The target was the bacterial Trigger factor C-terminal domain-containing protein.

Target sequence: MTLELYVSTQLEEALTVQYERITDRKVRDTFVRRLEKQVETLLKDSLDWDLKEPTEAQLAYAVLVAKQLGIPLPSEARKSRFHAAMFLETYTPQVKKSMAPKEECAADTQAEVAQQLVMNRLNAQEE

Starting minibinder sequence: SSEAELERILSYSPKELMEMFIRAIRSKDYEGAERFVDRAEGYYEEDPKGFVLFMSYLYDRMEEAQEREEDEEFAEAMTKYFMEIMDRAMNQ

Predicted starting complex, target first:
């Protein structure tokens, strides 16, 4: 996928000159790698909350909850803040009951949590 | 007496411990907060369900604080302690 982003005309010209004047391939590759790393960091910070990676605390807590309940932590919950939050909303009530978890249709429950998380986010944006 | 205080800390339920811990952080009594960190770490082996309950309550309060711009210092301290307790308990 390619995103089309606009920058100031002056910046675009400066970047073009800087790139084109570099004739050494190693120097050019280093410049591009450095730029790509900086841009990736900014793009990650610009994502909607649900598309970000889990926070360290969120992931640690999800691992703890999964261990306590004797269930595997889904790979999606390790990669996505949304799925980590969905896992926690689904399973923390079972820990608070202090009883063995009952078998449930996890997909239906997670769909309800997902819908609520989206609605909460939309309401926060309007305020 | 510090021995009497330690015995009191050992008797707290997970919810009571969380409430006392948050009170210490809000008043910036970080020495007191560290004693509660020590107690919370002890739950991991002694009462695993109690540990998860304590961390669950703490996590909820941390999230609430992070949503409030007025509570930035408190939210940062909460996050730091949450990770400290988790690291100390799970890396033993």
């Amino acid at each position: 996928m390619t995103l089309e982003l606009y920058v100031s005309t002056q910046l675009e010209e400066a970047l073009t000159v800087q790139y084109e004047r570099i004739t050494d391939r190693k120097v050019r590759d280093t410049f591009v790698r450095r730029l790509e790393k900086q841009v990736e960091t900014l793009l990650k910070d610009s994502l909607d909350w649900d598309l970000k990676e889990p926070t360290e605390a969120q992931l640690a807590y999800a691992v703890l909850v999964a261990k306590q309940l004797g269930i595997p932590l889904p790979s999606e919950a390790r990669k996505s803040r949304f799925h980590a939050a969905m896992f926690l909303e689904t399973y923390t009530p079972q820990v608070k009951k202090s009883m063995a978890p009952k078998e449930e249709c996890a997909a239906d429950t997670q769909a309800e949590v997902a819908q609520q998380l989206v609605m909460n986010r939309l309401n926060a944006q309007e305020e | 007496s510090s021995e009497a205080e330690l015995e009191r800390i050992l008797s707290y339920s997970p919810k009571e411990l969380m409430e006392m811990f948050i009170r210490a952080i809000r008043s910036k009594d970080y020495e007191g907060a560290e004693r509660f960190v020590d107690r919370a770490e002890g739950y991991y082996e002694e009462d695993p369900k109690g540990f998860v309950l304590f961390m669950s309550y703490l996590y909820d309060r941390m999230e609430e604080a992070q949503e409030r711009e007025e509570d930035e210092e408190f939210a940062e301290a909460m996050t730091k302690y949450f990770m400290e307790i988790m690291d100390r308990a799970m890396n033993q």

Every structure and change in binding described here was computed, not measured.

The Phe82Met variant was predicted to bind the target worse than the starting design. The edit exchanged an aromatic ring in the binder's fifth helix for a flexible side chain. Neither version could be placed reliably on the target, so contacts offered no explanation, and the starting design remained the incumbent.

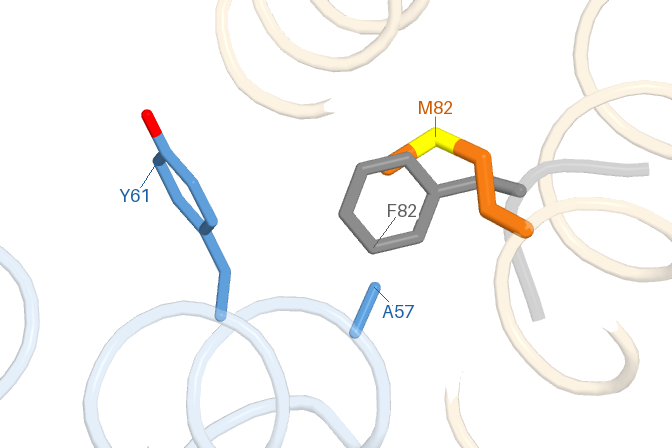
Phe82Met with target Ala57 and Tyr61, showing the old side chain in gray, the new one in orange and the target's residues in blue. Here and below, any dashes link polar atoms that lie close in one sampled model; the discussion ignores those that don't recur across predictions.

The binder with Met86Pro was expected to bind less avidly than the incumbent. Again there was no dependable model of the complex. Proline lacks the backbone amide hydrogen that a helix relies on, so it may have distorted the fifth helix. The edit was dropped.

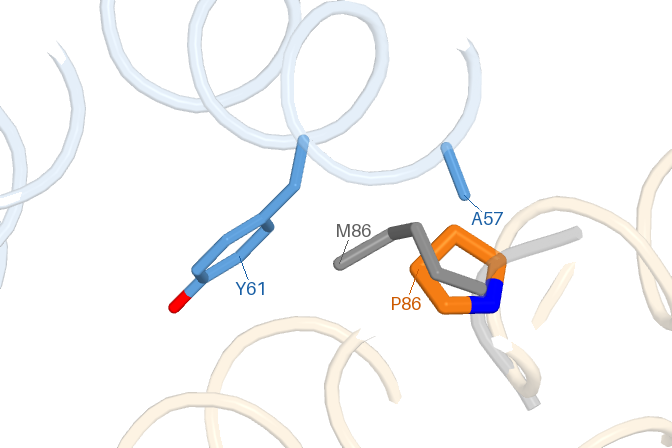
Met86Pro, shown with target Ala57 and Tyr61.

Variant Ile9Leu showed a gain in predicted affinity and became the incumbent. The binder now took up a well-defined position on the target, although Leu9, in its first helix, made no lasting contact there. Leucine suits a helix better than beta-branched isoleucine does, so the benefit may have come through the binder's own fold.

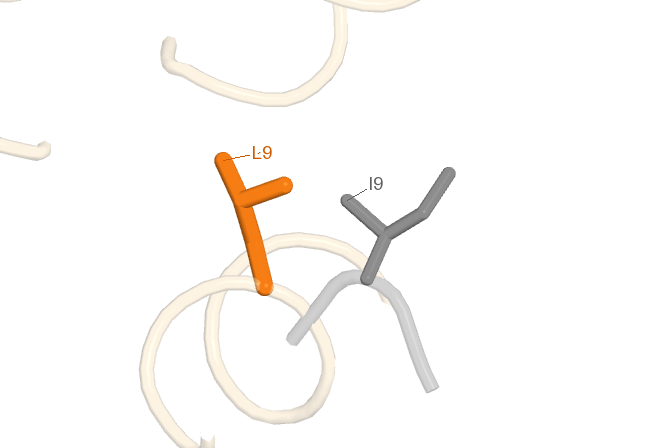
Ile9Leu, with no target residue near enough to draw.

The modelled interaction suffered with Ser56Trp, which was discarded. Ser56, in the binder's fourth helix, had rested against target Tyr61, and with tryptophan there the binder no longer had a reliable placement. The bulky indole probably could not fit so close to the tyrosine ring.

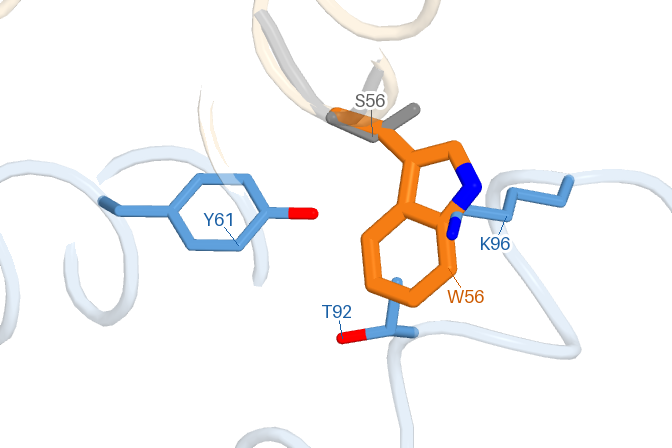
Ser56Trp, shown with target Tyr61, Thr92 and Lys96.

In this binder, Ser56Gly boosted predicted binding and was carried forward. Glycine only grazed target Tyr61, but the binder shifted, bringing its Met55 against that ring, its Leu53 against target Met99 and its Lys49 against target Ser98. Binder Tyr44 left target Lys67, and binder Asp60 lost a salt bridge to target Lys96. Together with the tryptophan result, this suggested that less bulk at position 56 let the neighbouring side chains settle more favorably.

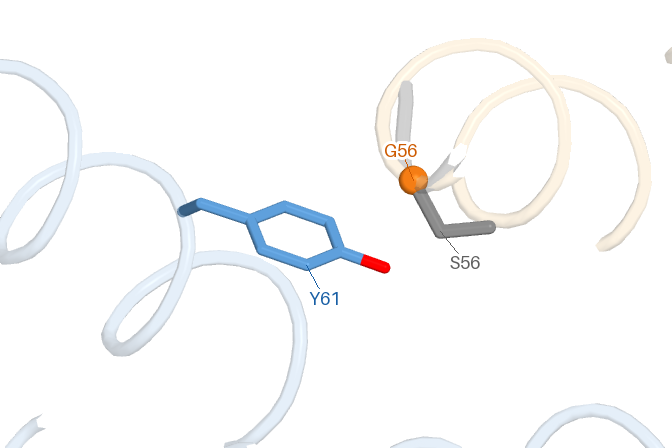
Ser56Gly, shown with target Tyr61.

The Leu53Val variant was predicted to bind about as well as the incumbent, which stayed in place. Valine at this fourth-helix position met target Val95, Lys96 and Met99 just as leucine had, so the patch appeared to tolerate a shorter hydrophobic side chain. The binder moved and its Asp47 formed a salt bridge with target Lys102, without net benefit.

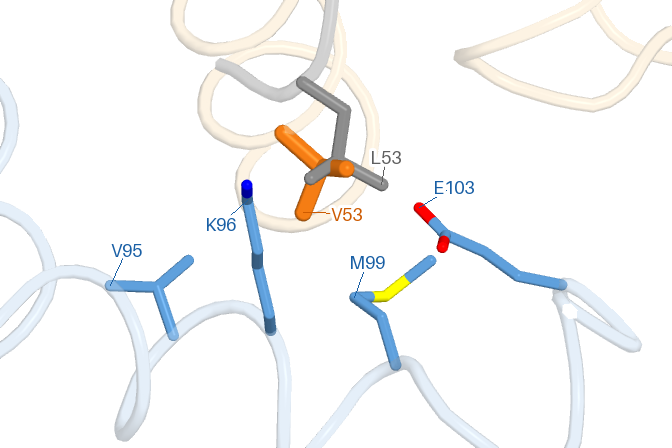
Leu53Val, shown with target Val95, Lys96, Met99 and Glu103.

The design combining Phe21Leu, Lys49Ala, Ile85Met and Met90Leu was expected to bind more avidly than the incumbent, and replaced it. In the binder's fourth helix, Lys49 had lain against target Ser98 and hydrogen-bonded to its backbone, whereas Ala49 sat against target Met99. In the fifth helix, Met90 had pressed on target Leu64, whereas Leu90 only brushed that residue and target Ala60. Binder positions 21 and 85 had no persistent contact before or after. The binder also shifted, and its Met83 came away from target Ala60. No single edit could be credited with the gain.

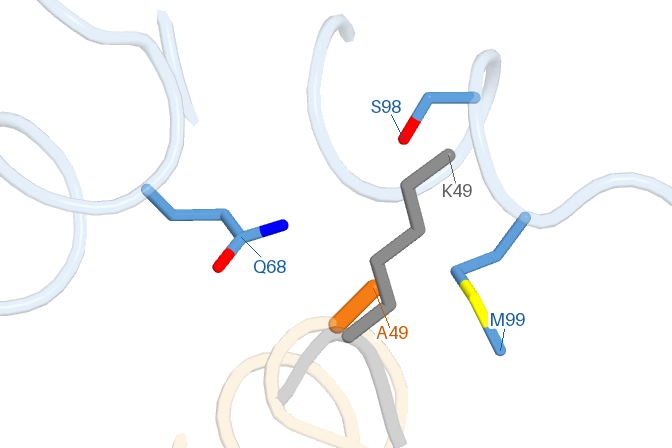
Lys49Ala, shown with target Gln68, Ser98 and Met99.

Variant Asp60His gave essentially no change in computed affinity and was not kept. Binder Asp60, in the fourth helix, had already lost its salt bridge, and histidine found no regular partner either. A contact between binder Tyr59 and target Leu88 disappeared at no evident cost.

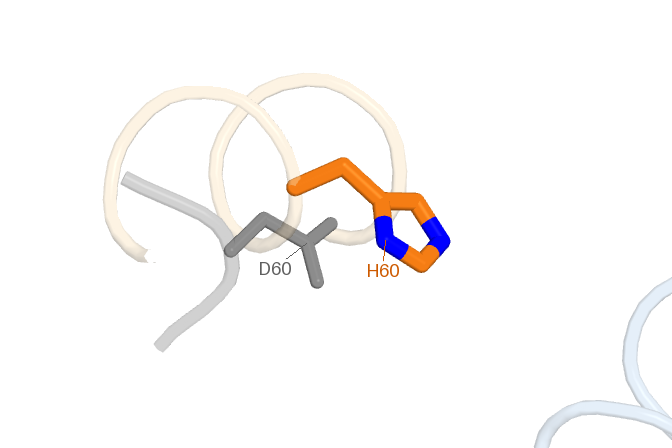
Asp60His, with no target residue near enough to draw.

The predicted interaction benefited from Asp47Ala, which joined the incumbent. Aspartate in this binder loop had made no stable contact, while alanine lay against target Glu103, and the backbone of binder Ala49 and Gly50 gained hydrogen bonds to the same glutamate. Removing a negative charge plausibly let Glu103 approach the start of the fourth helix. The gain came despite the loss of binder Val52's backbone hydrogen bond to target Tyr61, and of the packing of binder Met55 and Tyr59 against target Tyr61 and Leu88, respectively.

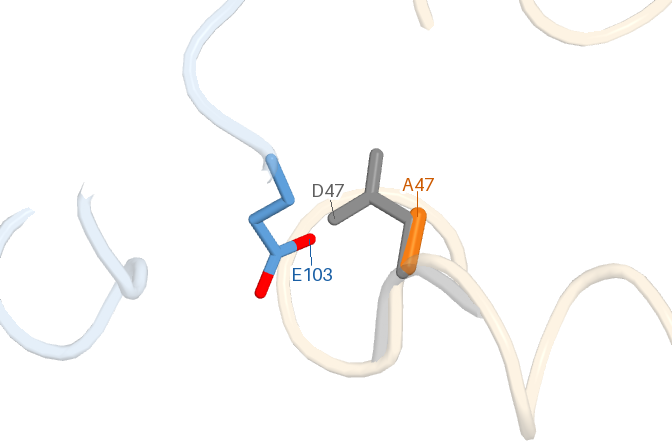
Asp47Ala, shown with target Glu103.

Tyr59Thr reduced modelled binding and was set aside. Tyr59, in the binder's fourth helix, had spread across target Ala57, Gln58 and Tyr61, but threonine scarcely reached Tyr61. The binder repositioned, with its Val52 and Met55 packing against that tyrosine and the Val52 backbone hydrogen bond returning. These contacts apparently could not replace the broad surface of an aromatic ring.

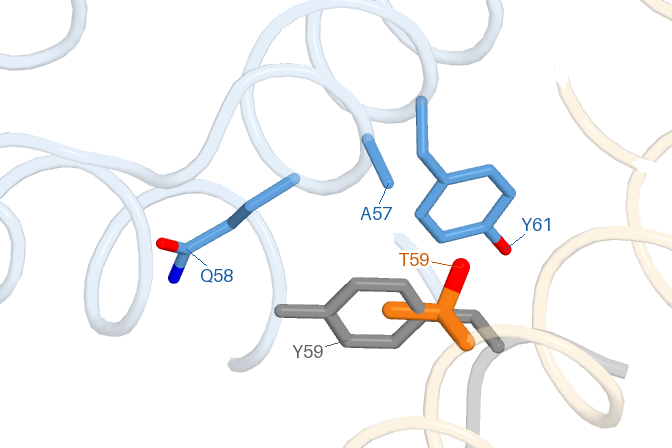
Tyr59Thr, shown with target Ala57, Gln58 and Tyr61.

The design with Ile22Val, Ala47Met, Tyr59Phe and Tyr81Phe was predicted to bind about as well as the incumbent, and none of its edits was retained. Binder Phe59 still covered target Ala57, Gln58 and Tyr61, and binder Met47 still met target Glu103, while positions 22 and 81 stayed out of regular contact. Binder Glu46 gained a salt bridge to target Lys102, and binder Val52 and Met55 re-engaged target Tyr61, but binder Tyr44 left target Leu64. The hydroxyl at position 59 seemed dispensable, though opposing effects among the edits could have cancelled.

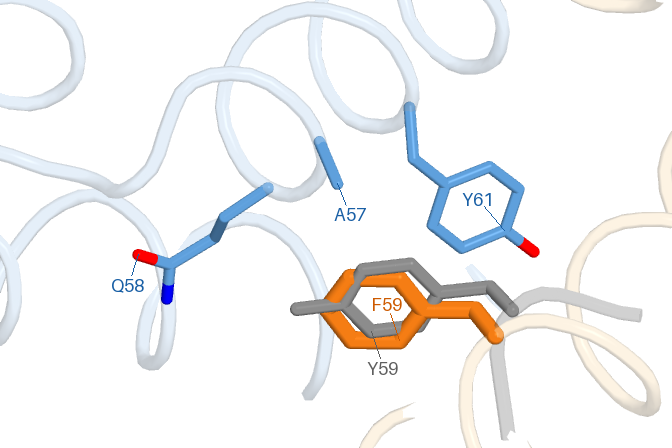
Tyr59Phe, shown with target Ala57, Gln58 and Tyr61.

The binder with Met86Trp was expected to bind far less avidly than the incumbent, and was rejected. From the fifth helix, Met86 had contacted target Ala60, Tyr61 and Leu64. Tryptophan lay against target Ala60, Val63 and Leu64 and even hydrogen-bonded to the Ala60 backbone, but binder Tyr44 lost target Leu64 and binder Leu90 lost target Val63. The large ring probably made its own contacts at the expense of the surrounding fit.

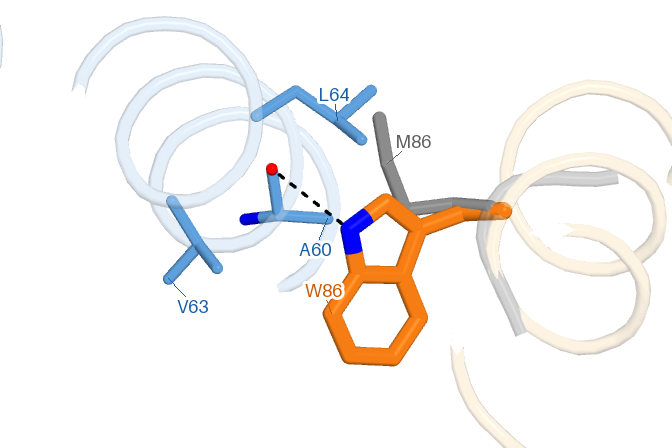
Met86Trp, shown with target Ala60, Val63 and Leu64.

The design carrying Leu21Ile, Ser27Ala, Ala47Asp and Ala65Val showed a large loss in predicted affinity and was dropped. It could not be positioned on the target with any certainty. Of the binder residues replaced, only Ala47 had been in steady contact, with target Glu103. Restoring a negative charge there was a likely contributor, but the other edits, which included beta-branched residues in the second and fourth helices, may also have hurt.

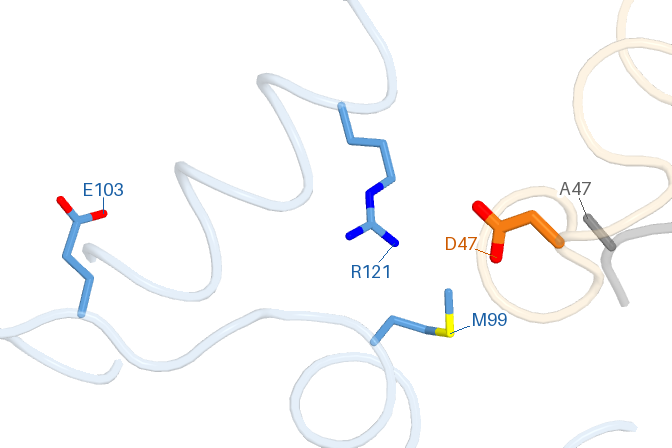
Ala47Asp, shown with target Met99, Glu103 and Arg121.

With Met55Lys, the computed interaction suffered badly, and the incumbent stood. Met55, in the binder's fourth helix, had leaned on target Leu64, and the lysine variant had no trustworthy placement. The two side chains are similarly long and flexible, so the likely problem was the cost of burying a charge against a hydrophobic surface.

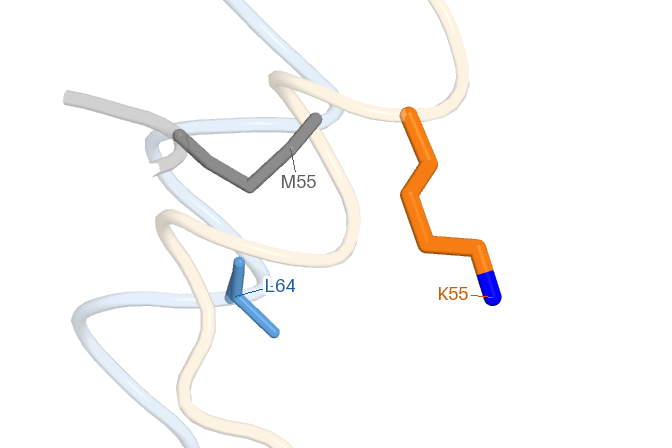
Met55Lys, shown with target Leu64.

In this binder, Leu53Phe did not appreciably alter predicted binding and was not adopted. Leucine had contacted target Val95 and Lys96, while phenylalanine contacted target Lys96 and Met99. As the binder shifted, its Val52 and Gly56 made backbone hydrogen bonds to target Tyr61 and its Met55 moved onto that ring, but both Met55 and binder Phe51 left target Leu64. This looked like an even trade, and agreed with the earlier tolerance of valine.

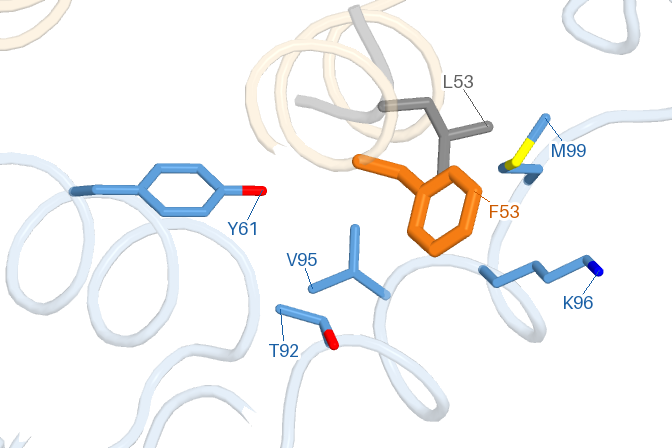
Leu53Phe, shown with target Tyr61, Thr92, Val95, Lys96 and Met99.

The Met86Ala variant was predicted to bind the target better and became the incumbent. Where methionine had packed against target Ala60, Tyr61 and Leu64, alanine only skimmed Ala60 and Leu64, and binder Val52 also lost its contact with target Gln68. The contacts alone did not explain the gain. A small, helix-favoring residue may have eased crowding, an inference consistent with the losses from both bulky tryptophan and helix-breaking proline.

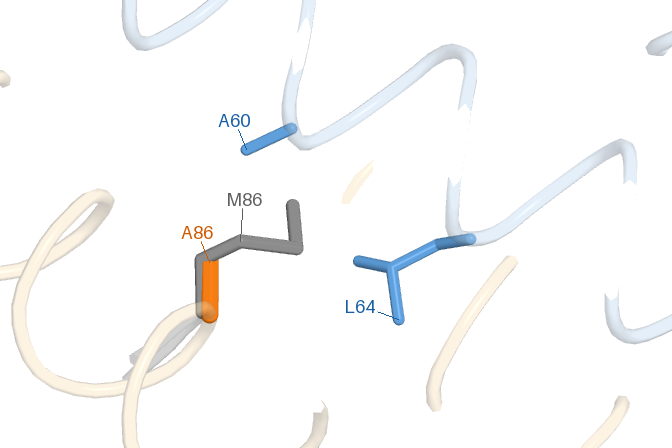
Met86Ala, shown with target Ala60 and Leu64.

The binder with Ser11Ala was expected to bind about as avidly as the incumbent, so serine stayed. Ser11, in the first helix, had made only glancing contact with target Gln110, and alanine made none that persisted. That peripheral contact seemed to contribute little.

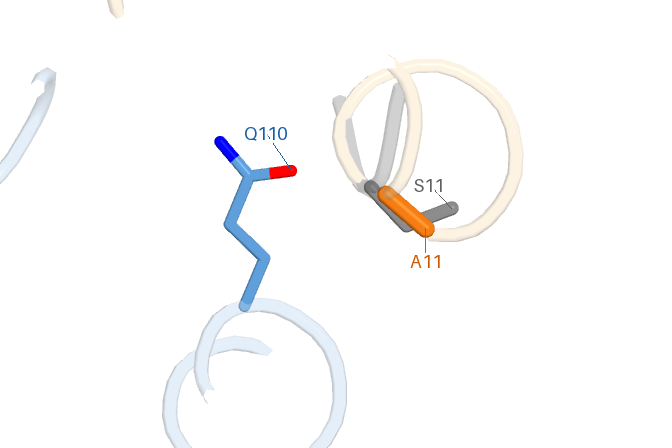
Ser11Ala, shown with target Gln110.

Variant Tyr59Asn showed a loss in modelled affinity and was not kept. Asparagine still met target Tyr61 but gave up the tyrosine's contacts with target Ala57 and Gln58. Binder Met62 came off target Ala57, binder Phe82 came off target Tyr61, and binder Ala49 lost its backbone hydrogen bond to target Glu103, although binder Leu53 regained target Met99. As with threonine, a small polar side chain appeared unable to stand in for the ring.

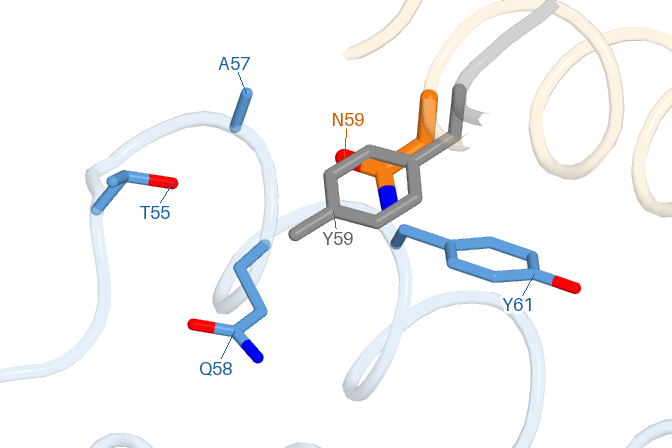
Tyr59Asn, shown with target Thr55, Ala57, Gln58 and Tyr61.

The best design overall carried Ile9Leu, Phe21Leu, Asp47Ala, Lys49Ala, Ser56Gly, Ile85Met, Met86Ala and Met90Leu. It was predicted to bind far better than the starting design, and its interface was modelled with confidence.

Final sequence: SSEAELERLLSYSPKELMEMLIRAIRSKDYEGAERFVDRAEGYYEEAPAGFVLFMGYLYDRMEEAQEREEDEEFAEAMTKYFMEMADRALNQ

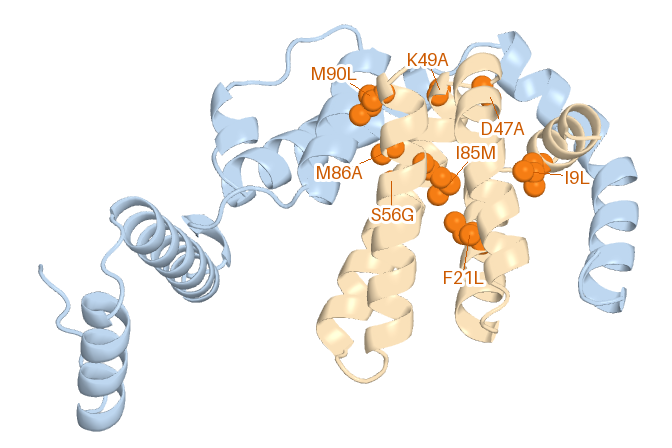
The whole final complex, with the target in pale blue, the binder in pale orange and the side chains that differ from the start as orange spheres.

The predictions favored a largely hydrophobic face built from the binder's fourth and fifth helices. Binder Phe51, Val52, Met55 and Leu90 gathered around target Leu64, with Val52 also reaching target Val65 and Val95, and Leu90 reaching target Ala60 and Val63. Binder Tyr59, Met62, Phe82 and Met83 surrounded target Ala57, with Tyr59 and Phe82 also meeting target Tyr61. Several of these binder positions were never varied, so their preferences remained open. Among those tested, the models favored an aromatic ring at 59, methionine over lysine at 55 and, on weaker evidence, phenylalanine over methionine at 82. Position 53, beside target Val95 and Lys96, accepted leucine, valine or phenylalanine.

Elsewhere on that face the predictions favored small residues: glycine at binder position 56, beside target Tyr61, and alanine at 86, beside target Ala60 and Leu64. They also preferred an uncharged residue such as alanine at 47, with the backbone of binder residues 49 and 50 hydrogen-bonding to target Glu103, and leucine at 9, away from the interface. The choices to avoid were tryptophan at 56 or 86, proline at 86, lysine at 55, aspartate at 47 and small polar residues at 59. Added salt bridges to target Lys102 came with no net predicted gain, and a side chain's own contacts were a poor guide unless the fit of its neighbours was weighed as well.